# Designing an antibody against the helices of MlaB

The binder covers a mostly helical surface of MlaB, the anti-anti-sigma factor of an ABC phospholipid uptake system from Shewanellaceae. Greasy side chains sit there among charged and polar ones.

Target sequence: MASFNEHANQCNLSGRLSATEVKSLWSQRTQILSSDIQQLNLSRLEFADSAGVAFLLELLAIQRTLNPNFKLVAPAAQLEKLIALYDLEKFFESKGDA

Starting antibody Fv: VH: QVQLQESGPGLVKPSETLSLTCTVSGGSMNDILYAWGWIRQPPGKGLEWIGSISYSGSTSYNPSLKSRVTISVDTSKNQFSLKMNSMTAADTAVYYCARVDLRVKDYSLVLVPDNVAYWGQGTLVTVSS VL: QSALTQPPSVSGAPGQRVAISCTGSSAYIGPDNDVHWYQQLPRTAPKLLIYGNSRRPSGVPDRFSGSQSGTSASLVITGLQPEDEADYFCQSTDKNTDAVVFGTGTKVTVL

Computed backbone of the complex, before any changes:
């Protein structure tokens, strides 16, 4: 189960983001994040697979269409290993804004 | 903010090759979430996709034009280009360059063209002897 | 036959509601294949008006709304204003070729 919790201009993603969660969320992907969200914090995302990483890139792309400052930040250890495996580090920032 | 400007000849003779360049300013072309593309519009008619090329080098061409179109990128000059062979009067149109937003295909790490958020001003190309 | 079909024209008086349909096959419109809309004012480049079926860029008035159901999409303009007189194009991506496809275009006339 994946949970998105918006607070001001930031969103925290927690739980799991596997192919199961991605398939259930996909049709609503353009409505997951409010347009004013400036970063998605991933520090509480406990698990992602390749579909989960693809979904995070999708959210990044949707938000950046007219908001080039949107960021994916603070991937947790499991996600960091997956990002490194796929050579995708440049899409993620190690730290979010305080 | 990203701006796009077409440059090239406004007049091309029948059977010859059109060559257009688009200069990108206010942003970098080094982002795999974007592709760089060309769209055309015959006077008084609708929009027709020509094609795009991503930073990774993936191309997306209109199948009906693919045999005579080449799109290339020069990131060191922040430019991309269109070559279209064997021009005819039917190719007379306003040609737009564009930044194309890419999106995920089939829950995979493959990215494909999705929408066009930034357009150049367009340049009229007339094919006439 | 065009991949994405729109009515050639619609018209309305100021303050009225108009709707523009965009219809295609499942190769062009569906739950995994979003529709986008562009406004083209006379002698200008198209401008992104709606993307991801219903998402409105900053600066686009809320009287513009989009929706998608089945193999059809719709752009609705409520409270029609004289400045809304323009051509409107829907757009999606062909799932088989990955090429962008544009709708046939609709001229909106404000009476």
């Amino acid at each position: 189960m994946a949970s998105f919790n918006e607070h001001a201009n930031q969103c925290n993603l927690s739980g799991r983001l596997s192919a199961t969660e991605v398939k259930s969320l996909w049709s609503q992907r353009t409505q997951i994040l409010s347009s004013d969200i400036q970063q998605l914090n991933l520090s509480r995302l406990e698990f992602a697979d390749s579909a989960g990483v693809a979904f995070l890139l999708e959210l990044l792309a949707i938000q950046r269409t007219l908001n080039p400052n949107f960021k994916l930040v603070a991937p947790a250890a499991q996600l960091e290993k997956l990002i490194a495996l796929y050579d995708l580090e440049k899409f993620f920032e190690s730290k979010g804004d305080a | 903010q990203v701006q796009l400007q077409e440059s090239g000849p406004g007049l091309v003779k029948p059977s010859e090759t059109l060559s257009l360049t688009c200069t990108v300013s206010g942003g970098s072309m080094n982002d795999i979430l974007y592709a760089w593309g060309w769209i055309r519009q015959p006077p008084g008619k609708g929009l027709e996709w020509i094609g795009s090329i991503s930073y990774s080098g993936s191309t997306s061409y209109n199948p009906s034009l693919k045999s005579r179109v080449t799109i290339s990128v020069d990131t060191s000059k922040n430019q991309f280009s269109l070559k279209m062979n064997s021009m005819t009067a039917a190719d007379t149109a306003v040609y737009y360059c564009a930044r194309v937003d890419l999106r995920v295909k089939d829950y995979s790490l493959v990215l494909v063209p999705d929408n066009v958020a930034y357009w150049g001003q367009g340049t009229l190309v007339t094919v006439s002897s | 036959q065009s991949a994405l079909t729109q009515p050639p024209s619609v018209s309305g008086a100021p303050g009225q509601r108009v709707a523009i349909s965009c219809t295609g096959s499942s190769a062009y419109i569906g739950p995994d294949n979003d529709v986008h809309w562009y406004q083209q004012l006379p002698r200008t480049a198209p401008k992104l008006l709606i993307y991801g079926n219903s998402r409105r860029p900053s600066g686009v008035p809320d009287r513009f709304s989009g929706s998608q159901s089945g193999t059809s999409a719709s752009l609705v303009i409520t409270g029609l204003q004289p400045e809304d007189e323009a051509d409107y194009f829907c757009q999606s991506t062909d799932k088989n070729t990955d090429a962008v496809v544009f709708g046939t275009g609709t001229k909106v006339t404000v009476l």

Numbering runs sequentially along each chain. Binder residues are labelled VH or VL, and all others belong to the target. Every structure and effect on binding here is computed rather than measured.

At the start, the VH CDR-H3 loop reaches across W26, A54 and E58, CDR-H1 touches L60 and F91, and VL meets R29, T30 and Q31. Each mutant is compared with the parent sequence, the best design up to that point.

## The heavy-chain loops

Q: Would VH L33Y be considered an affinity-maturing change?

A: No, it is predicted to erode affinity severely. The leucine packs against L60 and F91, whereas the tyrosine mutant has no reliable binding pose. A bulkier ring with a polar tip may fit this greasy patch poorly.

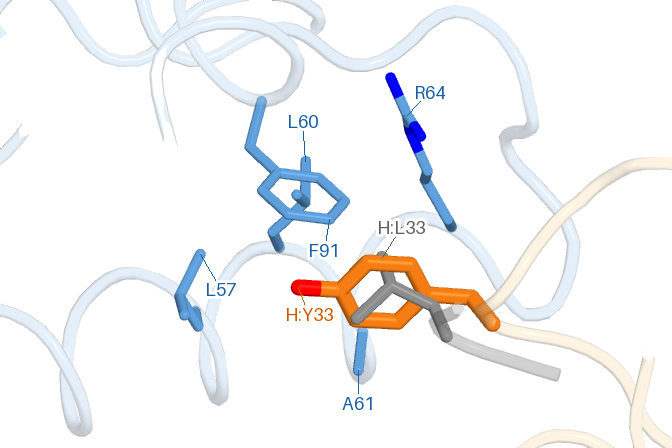
VH L33Y near target L60 and F91, with the old side chain gray, the new one orange and target residues blue. Throughout, dashed lines are the polar contacts of just the one model drawn; some don't hold up in repeat predictions, and the text doesn't count them.

Q: Does VH I32G with VH D101N make the binder stick better?

A: Yes, predicted binding improves, and both mutations enter the parent sequence. Glycine gives up most of the contact with F91, and asparagine rests against T65 where aspartate made a hydrogen bond. VH R103 loses its own bond to T65 and gains a salt bridge with E58, despite nearing the like-charged R29, while VH V104 picks up L57. Removing a negative charge may free the arginine to pair with E58, but this mutant cannot separate the two mutations.

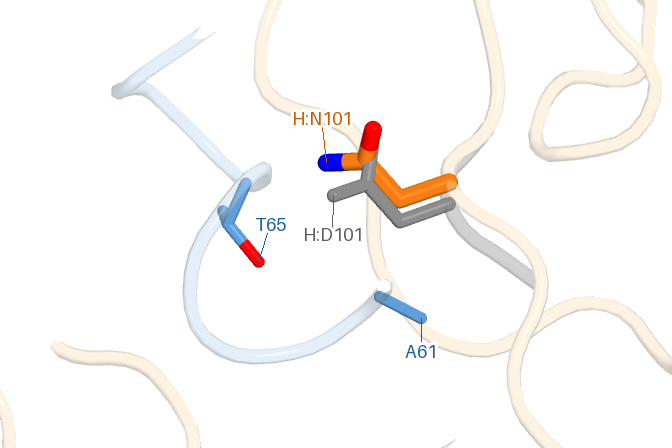
VH D101N with target A61 and T65.

## Around W26 and R29

Q: What happens to binding when the binder carries VH Y107F, VH Y118D and VL D34G?

A: It probably deteriorates sharply, and no dependable pose emerges. In the parent, VH Y107 lies against V22, K23 and W26, VH Y118 starts out against L66, and VL D34 pairs with R29. Losing a hydroxyl, a ring and a charge together leaves the cause open.

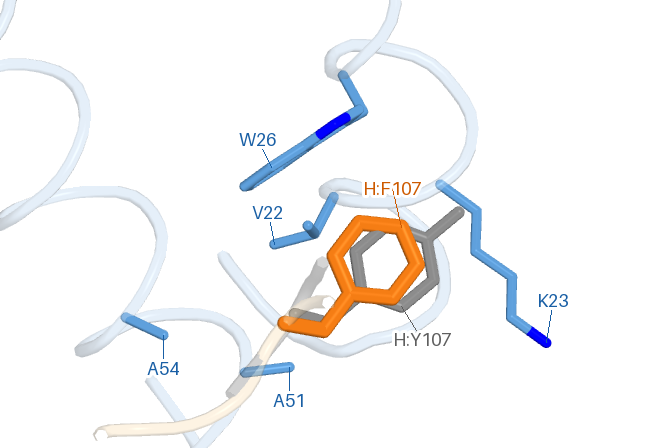
VH Y107F with target V22, K23 and W26.

Q: Assuming the VL D34Y mutant were built, would it beat the parent sequence?

A: Probably not; it is expected to fall short. Tyrosine hydrogen-bonds to R29 and E58 and touches T30 and I62, but the salt bridge to R29 is gone. CDR-H3 also loses packing against W26, E58 and T65. A small acid seems to suit this spot better than a ring that disturbs its neighbours.

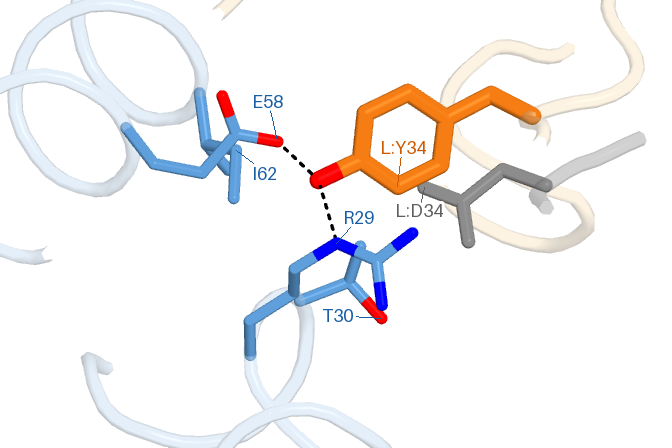
VL D34Y with target R29, T30, E58 and I62.

Q: Would VH D106I plus VL R55Q count as affinity maturation?

A: No, modelled affinity drops steeply, and the complex has no trustworthy pose. VH D106 only grazes W26, while VL R55 hydrogen-bonds to Q63 and the backbone of target T30 and L33, and packs against I62. Shorter, neutral glutamine could struggle to span that network, making it the likelier but unproven cause.

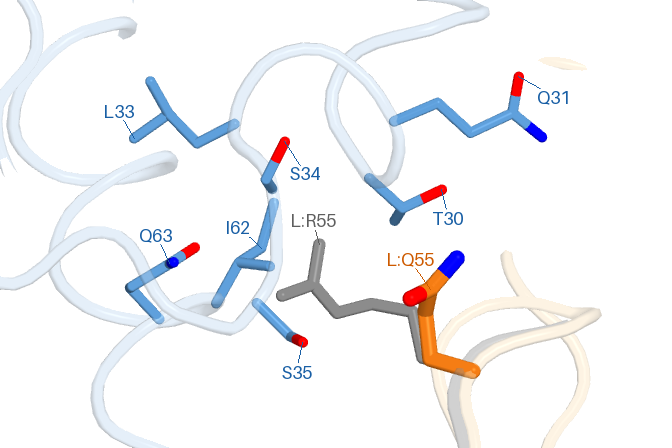
VL R55Q laid onto the parent's pose, with target T30, L33, I62 and Q63.

## CDR-H3 and its neighbours

Q: In your view, does VH N101L make the binder stick better?

A: No, it makes predicted binding worse. Leucine contacts A61 instead of T65. Although VH L33 gains R64, VH V104 loses its backbone hydrogen bond to E58, VH R103 stops packing there, and VL D32 leaves W26. A greasy residue here appears to unsettle the loop.

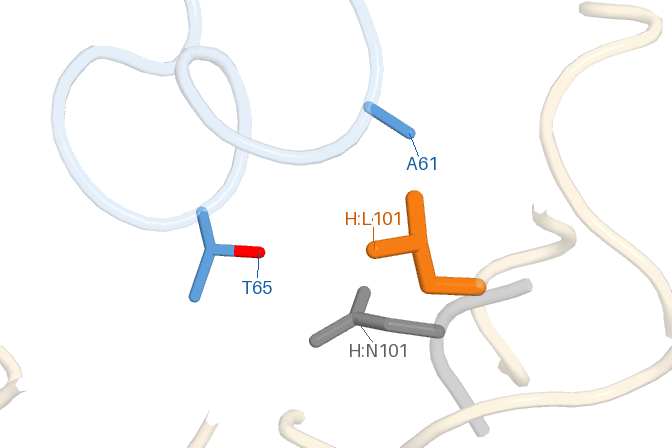
VH N101L with target A61 and T65.

Q: What happens to binding with VH L109N?

A: It probably deteriorates a great deal. Leucine nestles among V53, A54, Y86 and L88, while asparagine merely brushes A54 and Y86. VL D32 again loses W26. The amide is similar in size, so the likely problem is polarity in a hydrophobic pocket.

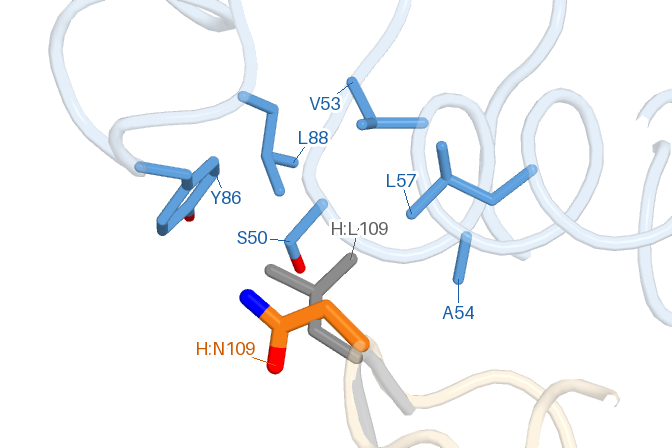
VH L109N with target V53, A54, Y86 and L88.

Q: Would a mutant with VH N101R, VL P31D and VL Y51F beat the parent sequence?

A: Probably not; its computed binding is weaker. The new arginine leaves T65, packs against A61 and I62, and forms a salt bridge with E58 as VH R103 loses its own. The charge pair thus only changes hands. VL position 31 loses its backbone hydrogen bond to R29, while VL F51 keeps T65 and adds L66. No single mutation can be blamed.

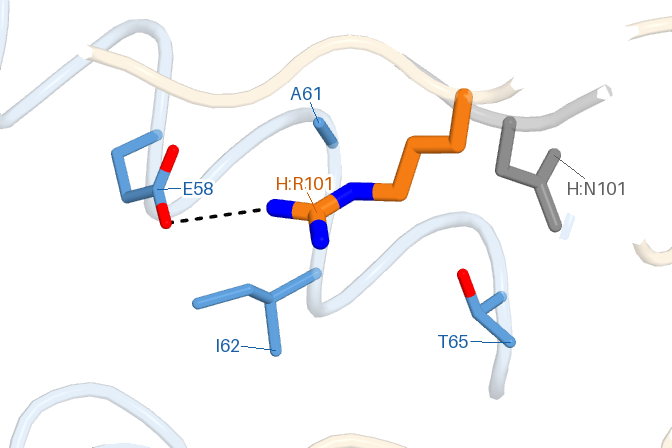
VH N101R with target E58, A61, I62 and T65.

Q: Would VH L109I, VH D114N and VL D34P together mature affinity?

A: No, predicted affinity erodes heavily. Isoleucine keeps the leucine's pocket contacts, and VH position 114 has no lasting target contact either way. Proline cannot form the salt bridge to R29, and the bridge from VH R103 to E58 also disappears. The contacts point toward the proline without isolating it.

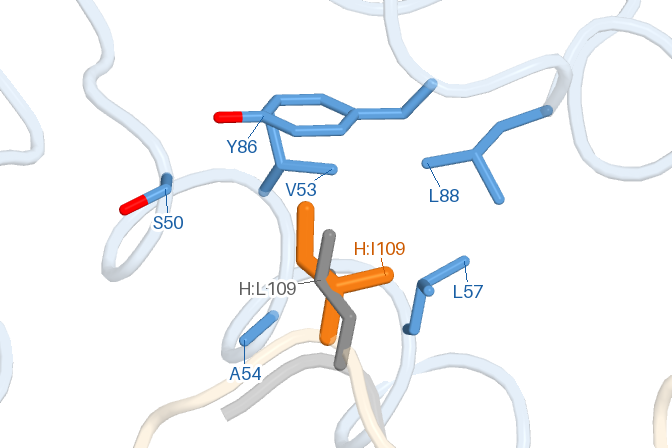
VH L109I with target V53, A54, Y86 and L88.

## CDR-H1 and the rim

Q: Do VH L33F, VH D106S and VH S108N help the binder stick?

A: No, modelled binding is much worse. Phenylalanine keeps L60, A61 and F91 and adds L57, but VH V104 loses A54 and VH L109 loses Y86. Serine skims W26 as the aspartate did, and VH N108 loses a faint touch on A54. Given the tyrosine result, a ring at VH position 33 may be too large, though the other mutations could contribute.

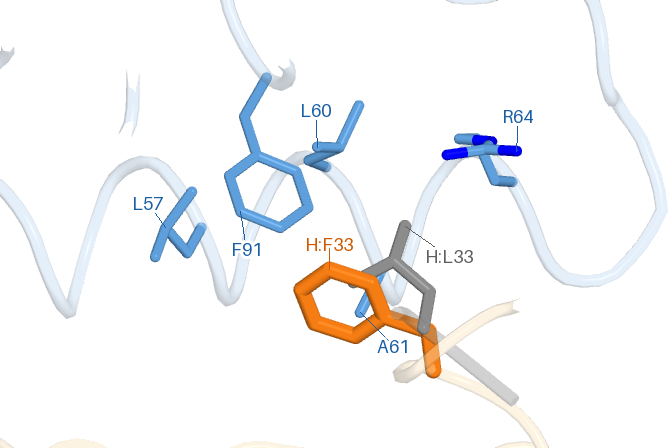
VH L33F with target L57, L60, A61 and F91.

Q: What happens to binding with VH Y34E, VH D106N and VL G30S?

A: It probably improves, and all three join the parent sequence. VH Y34 and VH D106 only brush R64 and W26, respectively, and none of the replacements holds a steady target contact. The contacts do not explain this gain.

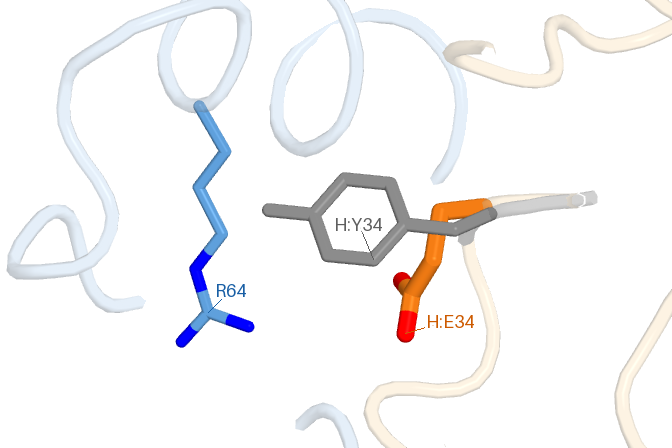
VH Y34E with target R64.

Q: If VL P57L were built, would it beat the parent sequence?

A: Most likely, yes, and this predicted gain is carried forward. Proline packs against L66, whereas leucine makes only light contact with T65 and L66. However, VH N101 now hydrogen-bonds to T65, and VL Y51 gains I62. The benefit may be indirect, with a less constrained backbone letting nearby residues settle.

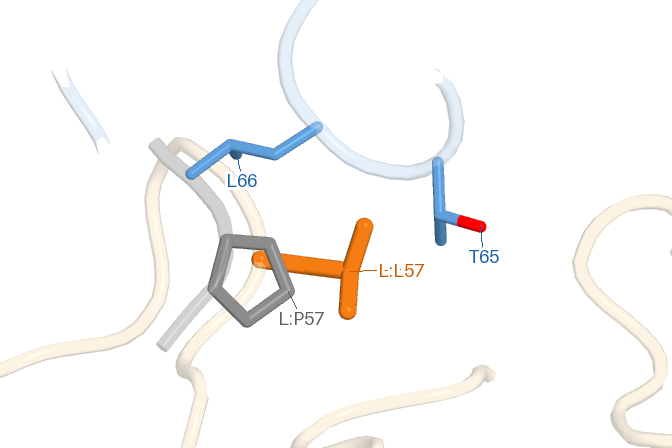
VL P57L with target T65 and L66.

Q: Would restoring the isoleucine with VH G32I mature affinity?

A: No, predicted affinity stays about flat, so glycine remains. Isoleucine packs against F91 again, VH L33 and VH E34 engage R64, and VL Y51 bonds to the L66 backbone, all without clear benefit. This hints that VH D101N drove the earlier paired gain, although the background has since changed.

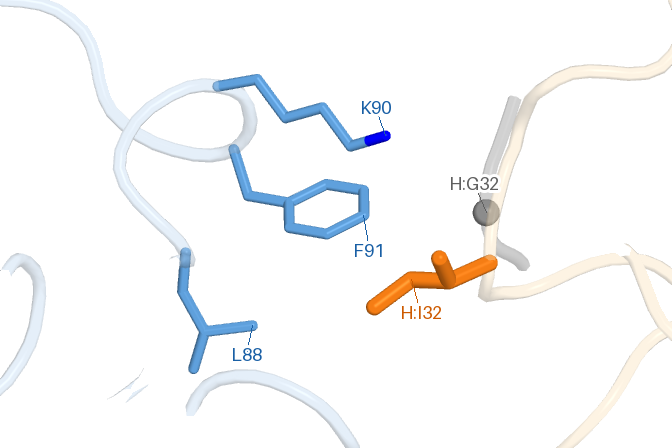
VH G32I with target K90 and F91.

## The charged edges

Q: Does VL D34P with VL K95D make the binder stick better?

A: No, computed binding is far worse. VL position 95 stays out of steady contact, and proline hardly reaches R29. The salt bridges to R29 and E58 both vanish, despite a new hydrogen bond from VL D32 to W26. Both proline mutants lose these same bridges, suggesting that VL D34 also helps position VH R103.

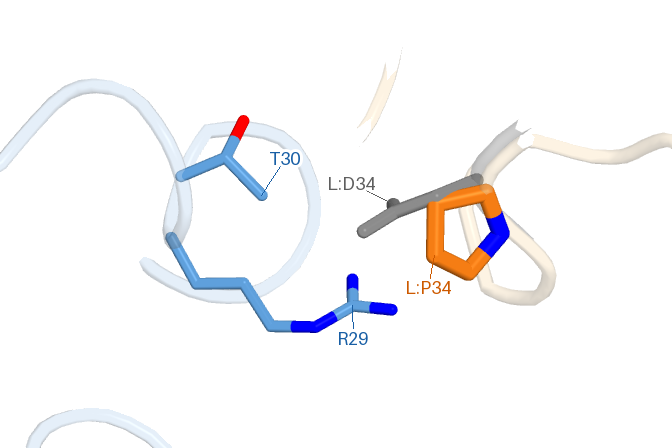
VL D34P with target R29 and T30.

Q: What happens to binding when the binder carries VH S56R?

A: It probably stays level, and the parent sequence is kept. Serine has no regular target contact, while arginine reaches D87 to form a salt bridge. At the edge of an interface, such a pair may barely repay the cost of shedding water and ordering a long side chain.

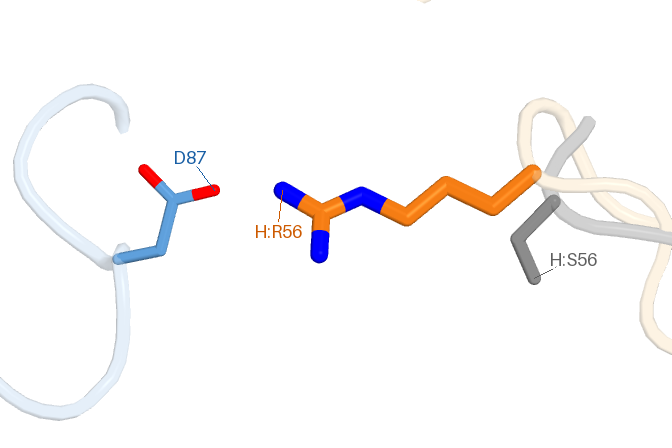
VH S56R with target D87.

## What the MlaB surface asks for

The best design carries VH I32G, Y34E, D101N and D106N, with VL G30S and P57L. Its predicted binding is far better than the start's, and its interface is modelled with confidence.

Final sequence: VH: QVQLQESGPGLVKPSETLSLTCTVSGGSMNDGLEAWGWIRQPPGKGLEWIGSISYSGSTSYNPSLKSRVTISVDTSKNQFSLKMNSMTAADTAVYYCARVNLRVKNYSLVLVPDNVAYWGQGTLVTVSS VL: QSALTQPPSVSGAPGQRVAISCTGSSAYISPDNDVHWYQQLPRTAPKLLIYGNSRRLSGVPDRFSGSQSGTSASLVITGLQPEDEADYFCQSTDKNTDAVVFGTGTKVTVL

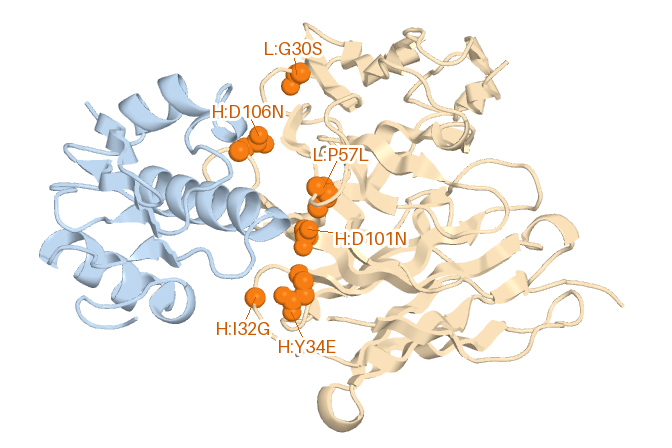
The final complex, with the target pale blue, the binder pale orange and side chains that differ from the start as orange spheres.

The predictions favor aliphatic side chains on the hydrophobic patches: VH L33 against L60, A61 and F91, and VH L109 against V53, A54 and Y86. VH V104 and VH Y107 cover W26 and its surroundings, though neither is tested alone.

On the polar side, they favor acidic VL D34 facing R29, basic VH R103 facing E58, and a small neutral amide at VH N101 beside T65. The best design also keeps the hydrogen-bond network of VL R55, and leucine outperforms proline at VL position 57.

The predictions argue against rings at VH position 33, a polar residue at VH position 109, leucine at VH position 101, and giving up the acid at VL position 34. Extra contacts at the rim bring little predicted benefit, and those gained while disturbing CDR-H3 tend to come at a net cost.